# Fitting a minibinder to an SRPBCC family protein

The surface our binder covers is a largely hydrophobic stretch of helices, strands and loops, with arginines at its edges. It belongs to an SRPBCC family protein from a Deltaproteobacteria bacterium.

The target sequence is: MPVSRFEVTSVVAAPPEEVWRRISTMAGVNAELGPIFRMTHPADVDSLSPDDVVPGERLFRSWVLLFGILPVDYDDLTLVEVRPGVGFQESSPMLSQRRWDHERALKAVPGGCRVTDRIAFEPRVAWLAPLYRVILPAMFRHRHRRLRAAFGDAESPPS

The 86-residue minibinder, which meets it mainly through helix 3, starts as: DIVKAFEKFLKKYLSDKEKKEIMKIFKKLSEEEQGGIKFLIALLIVKALDEKEDDDDDDDFDEEELKKIAKDAILMVFGAVKKAKQ

This is the structural model for those sequences.
């Protein structure tokens, strides 16, 4: 079954260390996903600290809730690498995806921080793959809009 | 449990006739298909709401508009399921 890939990037008006402090917490993750999606977590897990992560081992099963009530997926949250202020790499099976590889990278740029999400995924149901390819990037465009709302828009980097 | 939760969700957005028709299809699907379909519906709702926010600075949306978006997403996905299962 072929692996599908996409990437979403934007620039926010805050330095990488400030962005990291938000995006590395479950509250920050849910601020990006809201109001439509919510990911559950154990009551005692507030942040995704390198000290609490065993690379390649599932941290916990997170349920993906539509409107906070309907479970529509789960993410067996598994972090391969966490580098504070720099980024992380997730490799997590989901209910819908046999493979869900998500890298988020933060890079300092003039006036702020470039946030890049790179996703590689493999649906469990092959005939759904074309639909996911078209639709999944919208979730990350939503998350990036929420990030820009939180930190402020920065103009695209000069080229 | 998954079937009951999904039917309850459908009751919020669809007529009884539409709900019954969709539940007949949904129950015949594998667990993996059921999971994948639910996630797709949720993603379509995000996509539709995200497109409206581009046109409006206000992040609030009314309940009737949300019902229309959710209904359209459900029907679109189940239209695709019917086509794939022919």
């Amino acid at each position: 079954m072929p692996v599908s890939r996409f990437e979403v990037t934007s620039v926010v008006a805050a330095p990488p260390e400030e962005v990291w402090r938000r995006i590395s917490t479950m509250a920050g993750v849910n601020a990006e996903l809201g109001p439509i999606f919510r990911m559950t977590h154990p009551a005692d897990v507030d942040s995704l600290s390198p000290d609490d992560v065993v690379p390649g081992e599932r941290l916990f099963r997170s349920w993906v809730l539509l409107f906070g009530i309907l479970p529509v997926d789960y993410d067996d949250l598994t972090l391969v690498e966490v580098r504070p202020g720099v980024g992380f790499q997730e490799s997590s099976p989901m209910l819908s995806q046999r493979r869900w590889d998500h890298e988020r990278a933060l890079k300092a740029v003039p006036g702020g921080c470039r946030v890049t999400d790179r996703i590689a995924f493999e649906p469990r149901v092959a005939w759904l793959a074309p639909l996911y390819r078209v639709i999944l990037p919208a979730m990350f465009r939503h998350r990036h809009r929420r990030l820009r709302a939180a930190f402020g828009d920065a103009e695209s980097p000069p080229s | 449990d998954i079937v009951k939760a999904f039917e309850k969700f459908l009751k919020k957005y669809l007529s009884d006739k539409e709900k019954k028709e969709i539940m007949k299809i949904f129950k015949k699907l594998s667990e993996e298909e059921q999971g994948g379909i639910k996630f797709l519906i949720a993603l379509l709702i995000v996509k539709a709401l995200d497109e409206k926010e581009d046109d409006d600075d206000d992040d609030d949306f009314d309940e009737e508009e949300l019902k229309k978006i959710a209904k359209d997403a459900i029907l679109m996905v189940f239209g695709a399921v019917k086509k794939a299962k022919q």

Every structure and binding outcome here is a computed prediction, with nothing measured in an experiment. Each variant is made from, and compared with, the best design so far, called the working design.

## Leu40→Ala

Binder Leu40, in helix 3, rests against target Leu128, Leu131 and Tyr132. Is the alanine variant worth synthesizing if we want tighter binding?

Likely yes: predicted binding improves, and this becomes the working design. Alanine only grazes those residues, while binder Val46 gains target Met139 and binder Lys47 gains target Val134. A smaller side chain may let the helix settle more comfortably.

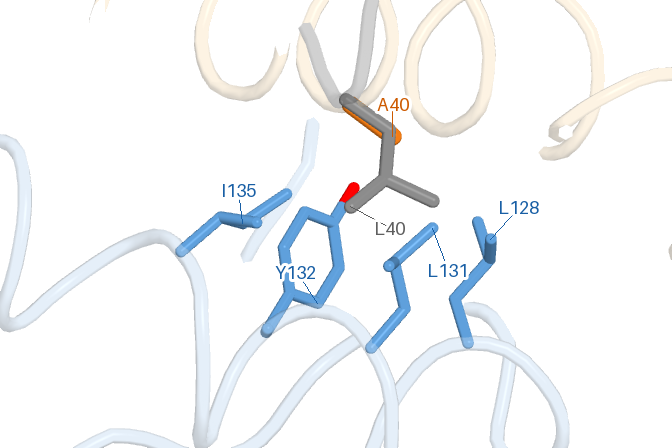
Leu40→Ala, old side chain gray and new orange, with target Leu128, Leu131, Tyr132 and Ile135 in blue. Only one of the repeated predictions is pictured each time, with dashes for its possible hydrogen bonds; a bond that most other predictions lack is treated as absent in the text.

## Glu32→Ala, Lys38→Glu and Lys47→Leu

Along helix 3, Glu32 touches target Arg124, Lys38 hydrogen-bonds to the backbone of target Pro71, and Lys47 meets target Val134 and Ala138. Do these three mutations make a better binder?

No, they are predicted to make a far worse one. Glu38 lacks the hydrogen bond, Ala32 hardly reaches the target, and Leu47 touches target Ile135 and Ala138. Glutamate cannot donate to a backbone carbonyl as lysine can, which may contribute, but no mutation is isolated.

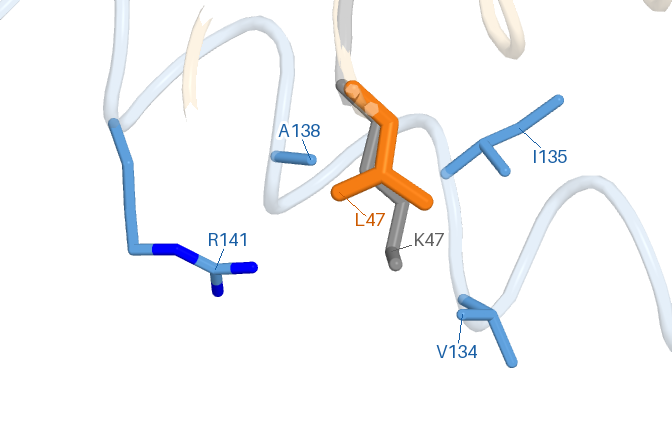
Lys47→Leu with target Val134, Ile135, Ala138 and Arg141.

## Phe39→Val

Phe39, in helix 3, lies among target Asp73, Met94, Ser96, Tyr132 and Leu136. Could you say whether valine is a favourable change?

It is predicted to be unfavourable. Valine touches target Val72, Asp73 and Ser96, and is probably too short to fill the hydrophobic space the ring occupies.

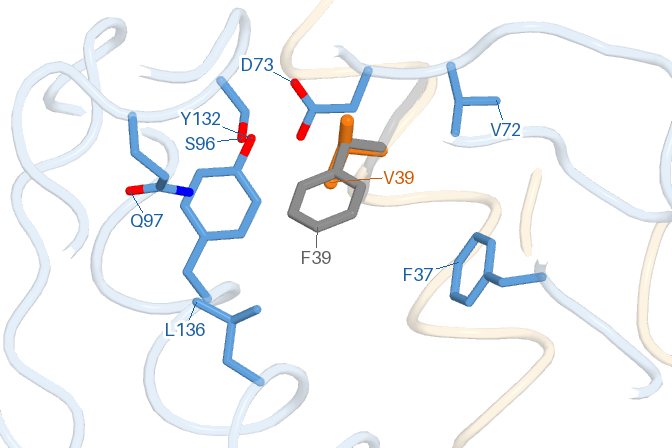
Phe39→Val with target Val72, Asp73, Ser96, Tyr132 and Leu136.

## Gly35→Tyr

Gly35, in helix 3, just brushes target Val72 and Leu95. Is binding preserved, improved or reduced with tyrosine here?

Predicted binding is preserved, and glycine stays. The ring lies against target Trp63, Pro71, Val72 and Leu95, so there seems to be room, but the extra contact brings no evident benefit.

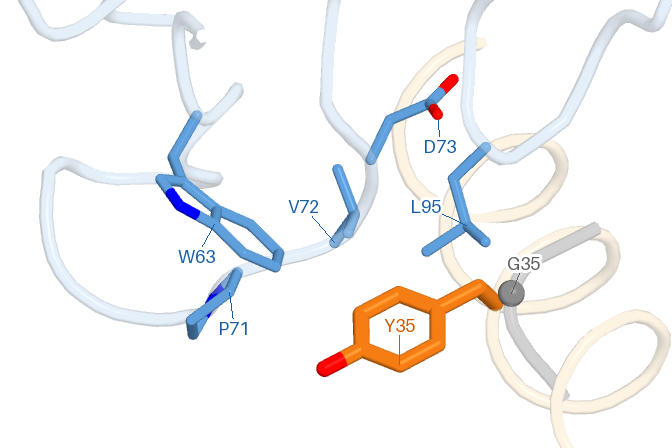
Gly35→Tyr with target Trp63, Pro71, Val72 and Leu95.

## Glu53→Ile

Glu53, late in helix 3, forms a salt bridge with target Arg145. Is binding impaired by isoleucine?

No, it is expected to hold, though the mutation is not kept. Isoleucine still touches the arginine, and binder Asp50 and Asp54 may supply enough negative charge already.

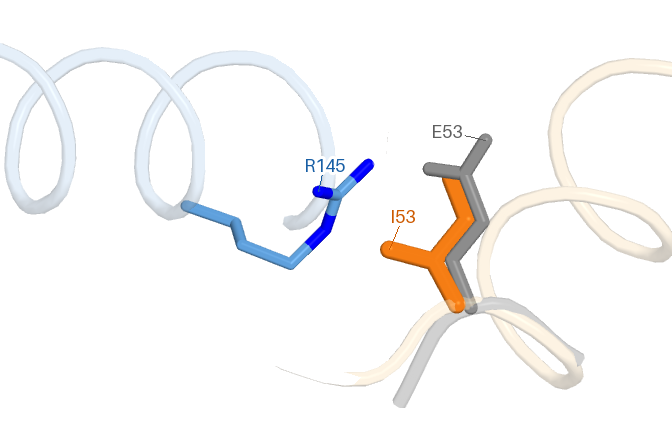
Glu53→Ile beside target Arg145.

## Asp50→Glu

Asp50, in helix 3, hydrogen-bonds to target His142 and pairs with target Arg145. What does lengthening it to glutamate do to binding?

Nothing notable in the prediction, so aspartate stays. Glutamate keeps the salt bridge, bonds to the histidine's backbone and reaches target Arg141, suggesting that either length fits.

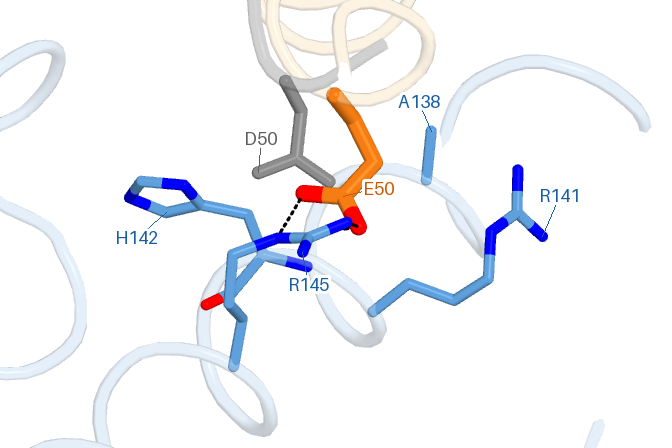
Asp50→Glu with target Arg141, His142 and Arg145.

## Asp50→Thr

Threonine removes the charge from that same partner of target His142 and Arg145. Is this variant worth making for tighter binding?

Probably not; computed binding looks unchanged. Threonine hydrogen-bonds to the arginine and still touches the histidine, perhaps compensating for the missing salt bridge.

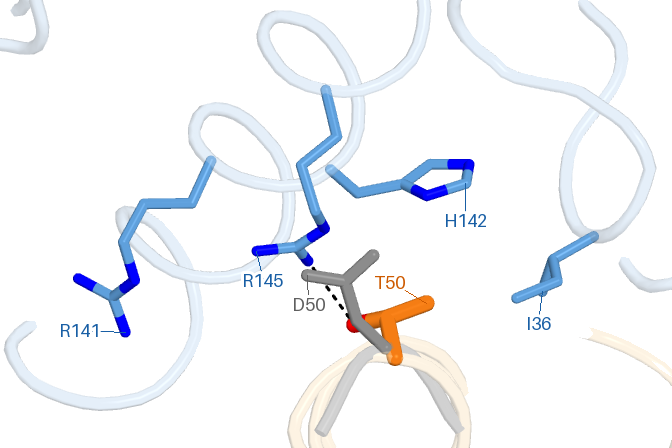
Asp50→Thr with target Ile36, Arg141, His142 and Arg145.

## Phe9→Leu, Gly35→Arg and Ala40→Val

Phe9, in helix 1, leans on target Leu66 and Leu70, while binder Gly35 and Ala40 make only glancing contact. Does this combination make a better binder?

No, the predicted binding is much worse. Leu9 has no stable contact, Arg35 meets target Leu95, and Val40 presses on target Leu128, Leu131 and Tyr132. Binder Gly36 loses its backbone hydrogen bond to that tyrosine, and binder Phe39 loses target Met94 and Leu136. Valine may lift the helix, although the other mutations could share the blame.

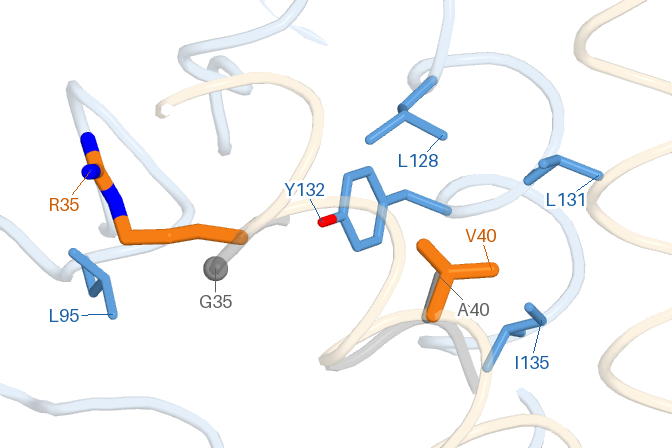
Ala40→Val and Gly35→Arg with target Leu95, Leu128, Leu131 and Tyr132.

## Phe61→Tyr

Phe61, in a binder loop, skims target Pro35. Would you call adding a hydroxyl favourable?

It is predicted to be neutral and is not kept. Tyrosine makes no lasting contact, and there was probably little to lose.

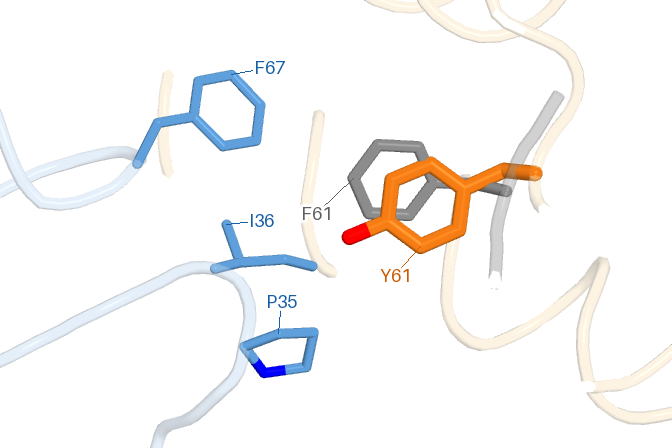
Phe61→Tyr with target Pro35, Ile36 and Phe67.

## Ala42→Phe, Leu66→Trp and Val81→Met

Ala42, in helix 3, sits against target Phe37, Leu66 and Val72. In helix 4, the binder's own Leu66 touches target Phe67, and its Val81 touches target Trp127. Is binding preserved, improved or reduced when all three grow?

Modelled binding is sharply reduced. Each keeps its partners, so the contacts do not explain the drop. Crowding at position 42 is plausible but is not tested alone.

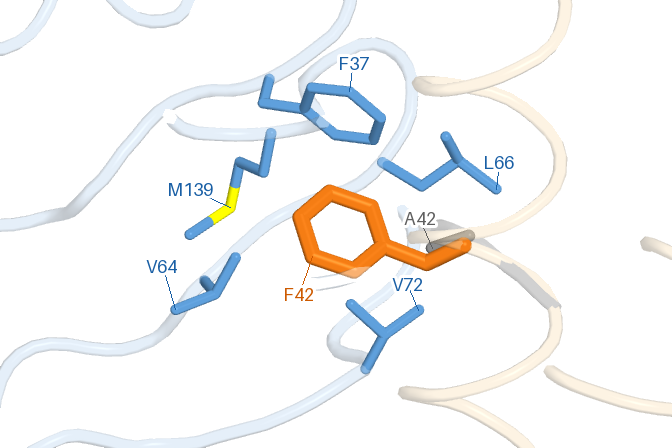
Ala42→Phe with target Phe37, Val64, Leu66, Val72 and Met139.

## Ala40→Trp

Binder Ala40 lightly touches target Leu128, Leu131, Tyr132 and Ile135. Is binding impaired by tryptophan?

Yes, severely, by prediction. Trp40 rests on target Leu131 and the binder shifts. Again binder Gly36 loses its bond to target Tyr132, and binder Phe39 loses target Met94 and Leu136. Bulk here seems to pry neighbouring contacts apart, consistent with alanine's advantage over leucine.

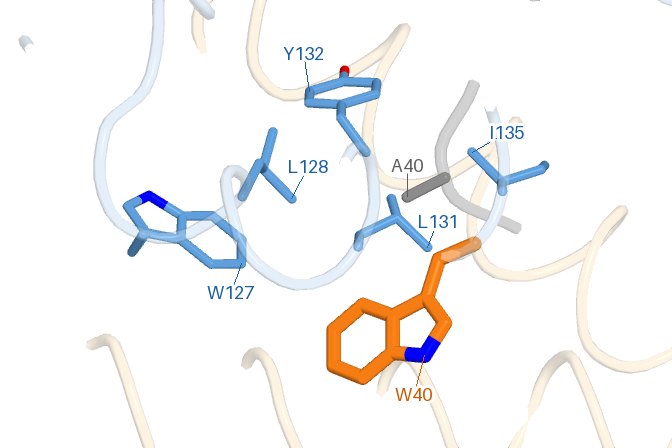
Ala40→Trp with target Trp127, Leu128, Leu131, Tyr132 and Ile135.

## Leu43→Met

Leu43, midway along helix 3, nestles among target Phe37, Tyr132, Ile135, Leu136 and Met139. What does methionine do to binding?

It weakens predicted binding. Met43 misses the tyrosine, and binder Phe39 loses target Met94. Both side chains are hydrophobic, so leucine's branched shape probably matters.

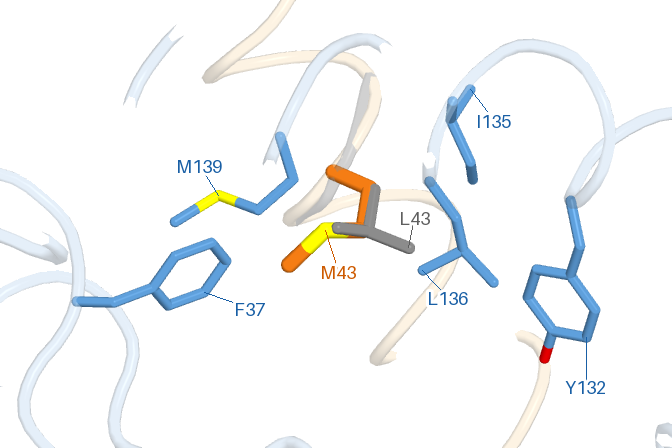
Leu43→Met with target Phe37, Tyr132, Ile135, Leu136 and Met139.

## Glu31→Arg, Glu32→Met and Asp54→Pro

At the ends of helix 3, Glu31 grazes target Leu95, Glu32 touches target Arg124, and Asp54 forms a salt bridge with target Arg145. Is this variant worth synthesizing for a tighter hold?

Probably not; predicted binding is about the same. Arg31 finds no regular partner, Met32 keeps the old contact, and the backbone of Pro54 hydrogen-bonds to target Arg145. These outlying positions appear tolerant.

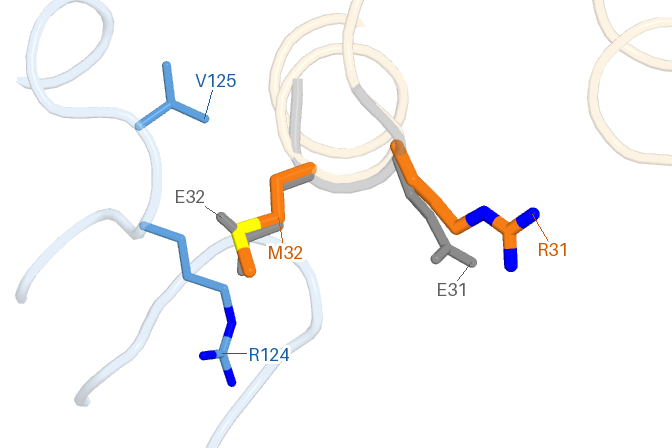
Glu32→Met and Glu31→Arg with target Arg124 and Val125.

## Leu49→Ile

Leu49, in helix 3, contacts target Ile36. Does isoleucine make this a better binder?

No, it is predicted to be much the same, and is not kept. It covers the same residue, apparently an even hydrophobic exchange, although binder Asp50 gains a salt bridge to target Arg141.

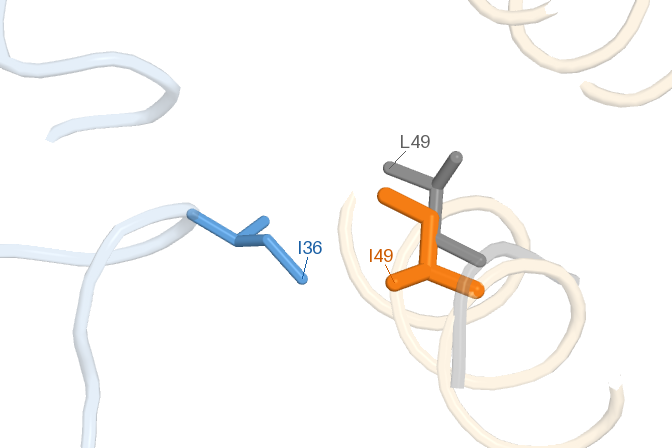
Leu49→Ile beside target Ile36.

## Gly36→Ser, Ala42→Gly and Leu49→Tyr

In helix 3, the backbone of Gly36 bonds to target Tyr132, Ala42 meets target Phe37, Leu66 and Val72, and Leu49 touches target Ile36. Could you say whether changing all three is favourable?

Yes, the prediction is favourable, and this becomes the working design. Ser36 keeps the bond and adds target Ser96 and Val125. Tyr49 spreads across target Pro35, Ile36 and His142, while Gly42 makes only faint contact. Less bulk at 42 and broader coverage on either side may improve the fit, but the credit belongs to the set.

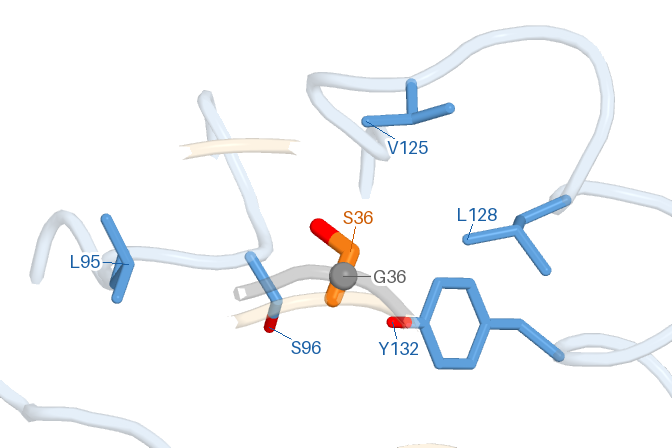
Gly36→Ser with target Leu95, Ser96, Val125, Leu128 and Tyr132.

## Gly35→Tyr beside Ser36

Binder Gly35, now next to a serine, still only brushes target Val72 and Leu95. Is binding preserved, improved or reduced by tyrosine in this setting?

It is again predicted to be preserved, so glycine remains. The ring finds the same partners as before, while binder Ser36 loses target Ser96. Filling this space seems optional.

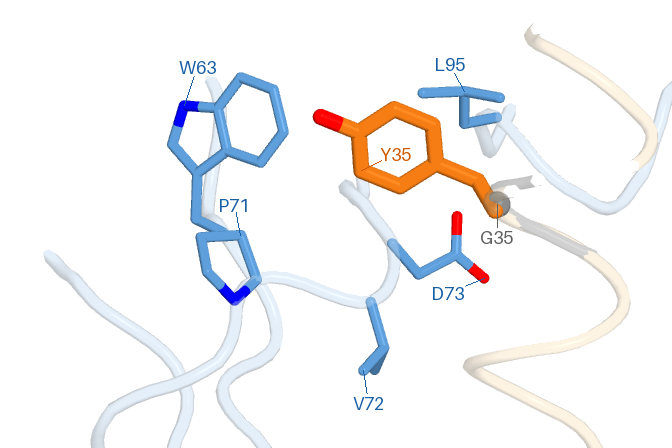
Gly35→Tyr with target Trp63, Pro71, Val72, Asp73 and Leu95.

## The resulting design and what the target wants

The best design overall carries Gly36→Ser, Leu40→Ala, Ala42→Gly and Leu49→Tyr. It is predicted to bind better than the start, with a confidently modelled interface.

Its sequence is: DIVKAFEKFLKKYLSDKEKKEIMKIFKKLSEEEQGSIKFAIGLLIVKAYDEKEDDDDDDDFDEEELKKIAKDAILMVFGAVKKAKQ

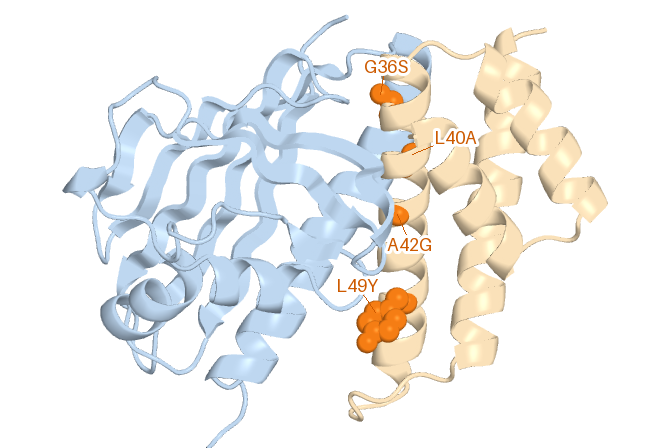
The final complex, target pale blue and binder pale orange, with side chains that differ from the start as orange spheres.

The predictions favour a closely seated helix 3, with aromatic Phe39 and branched Leu43 reaching into the hydrophobic patch around target Phe37, Tyr132 and Leu136. Beside them, they favour a small alanine at binder position 40, and the combination of Ser36, Gly42 and Tyr49. Binder Phe9 and the hydrogen-bond donor Lys38 look worth keeping, although each is changed only alongside other mutations.

They disfavour shrinking binder Phe39 to valine, replacing Leu43 with methionine, and adding bulk at 40 or, less certainly, 42. They are largely indifferent to tyrosine at 35 or 61, and tolerate losing any one of the salt bridges to target Arg145. On this surface, predicted binding depends more on side chains that fit than on added contact.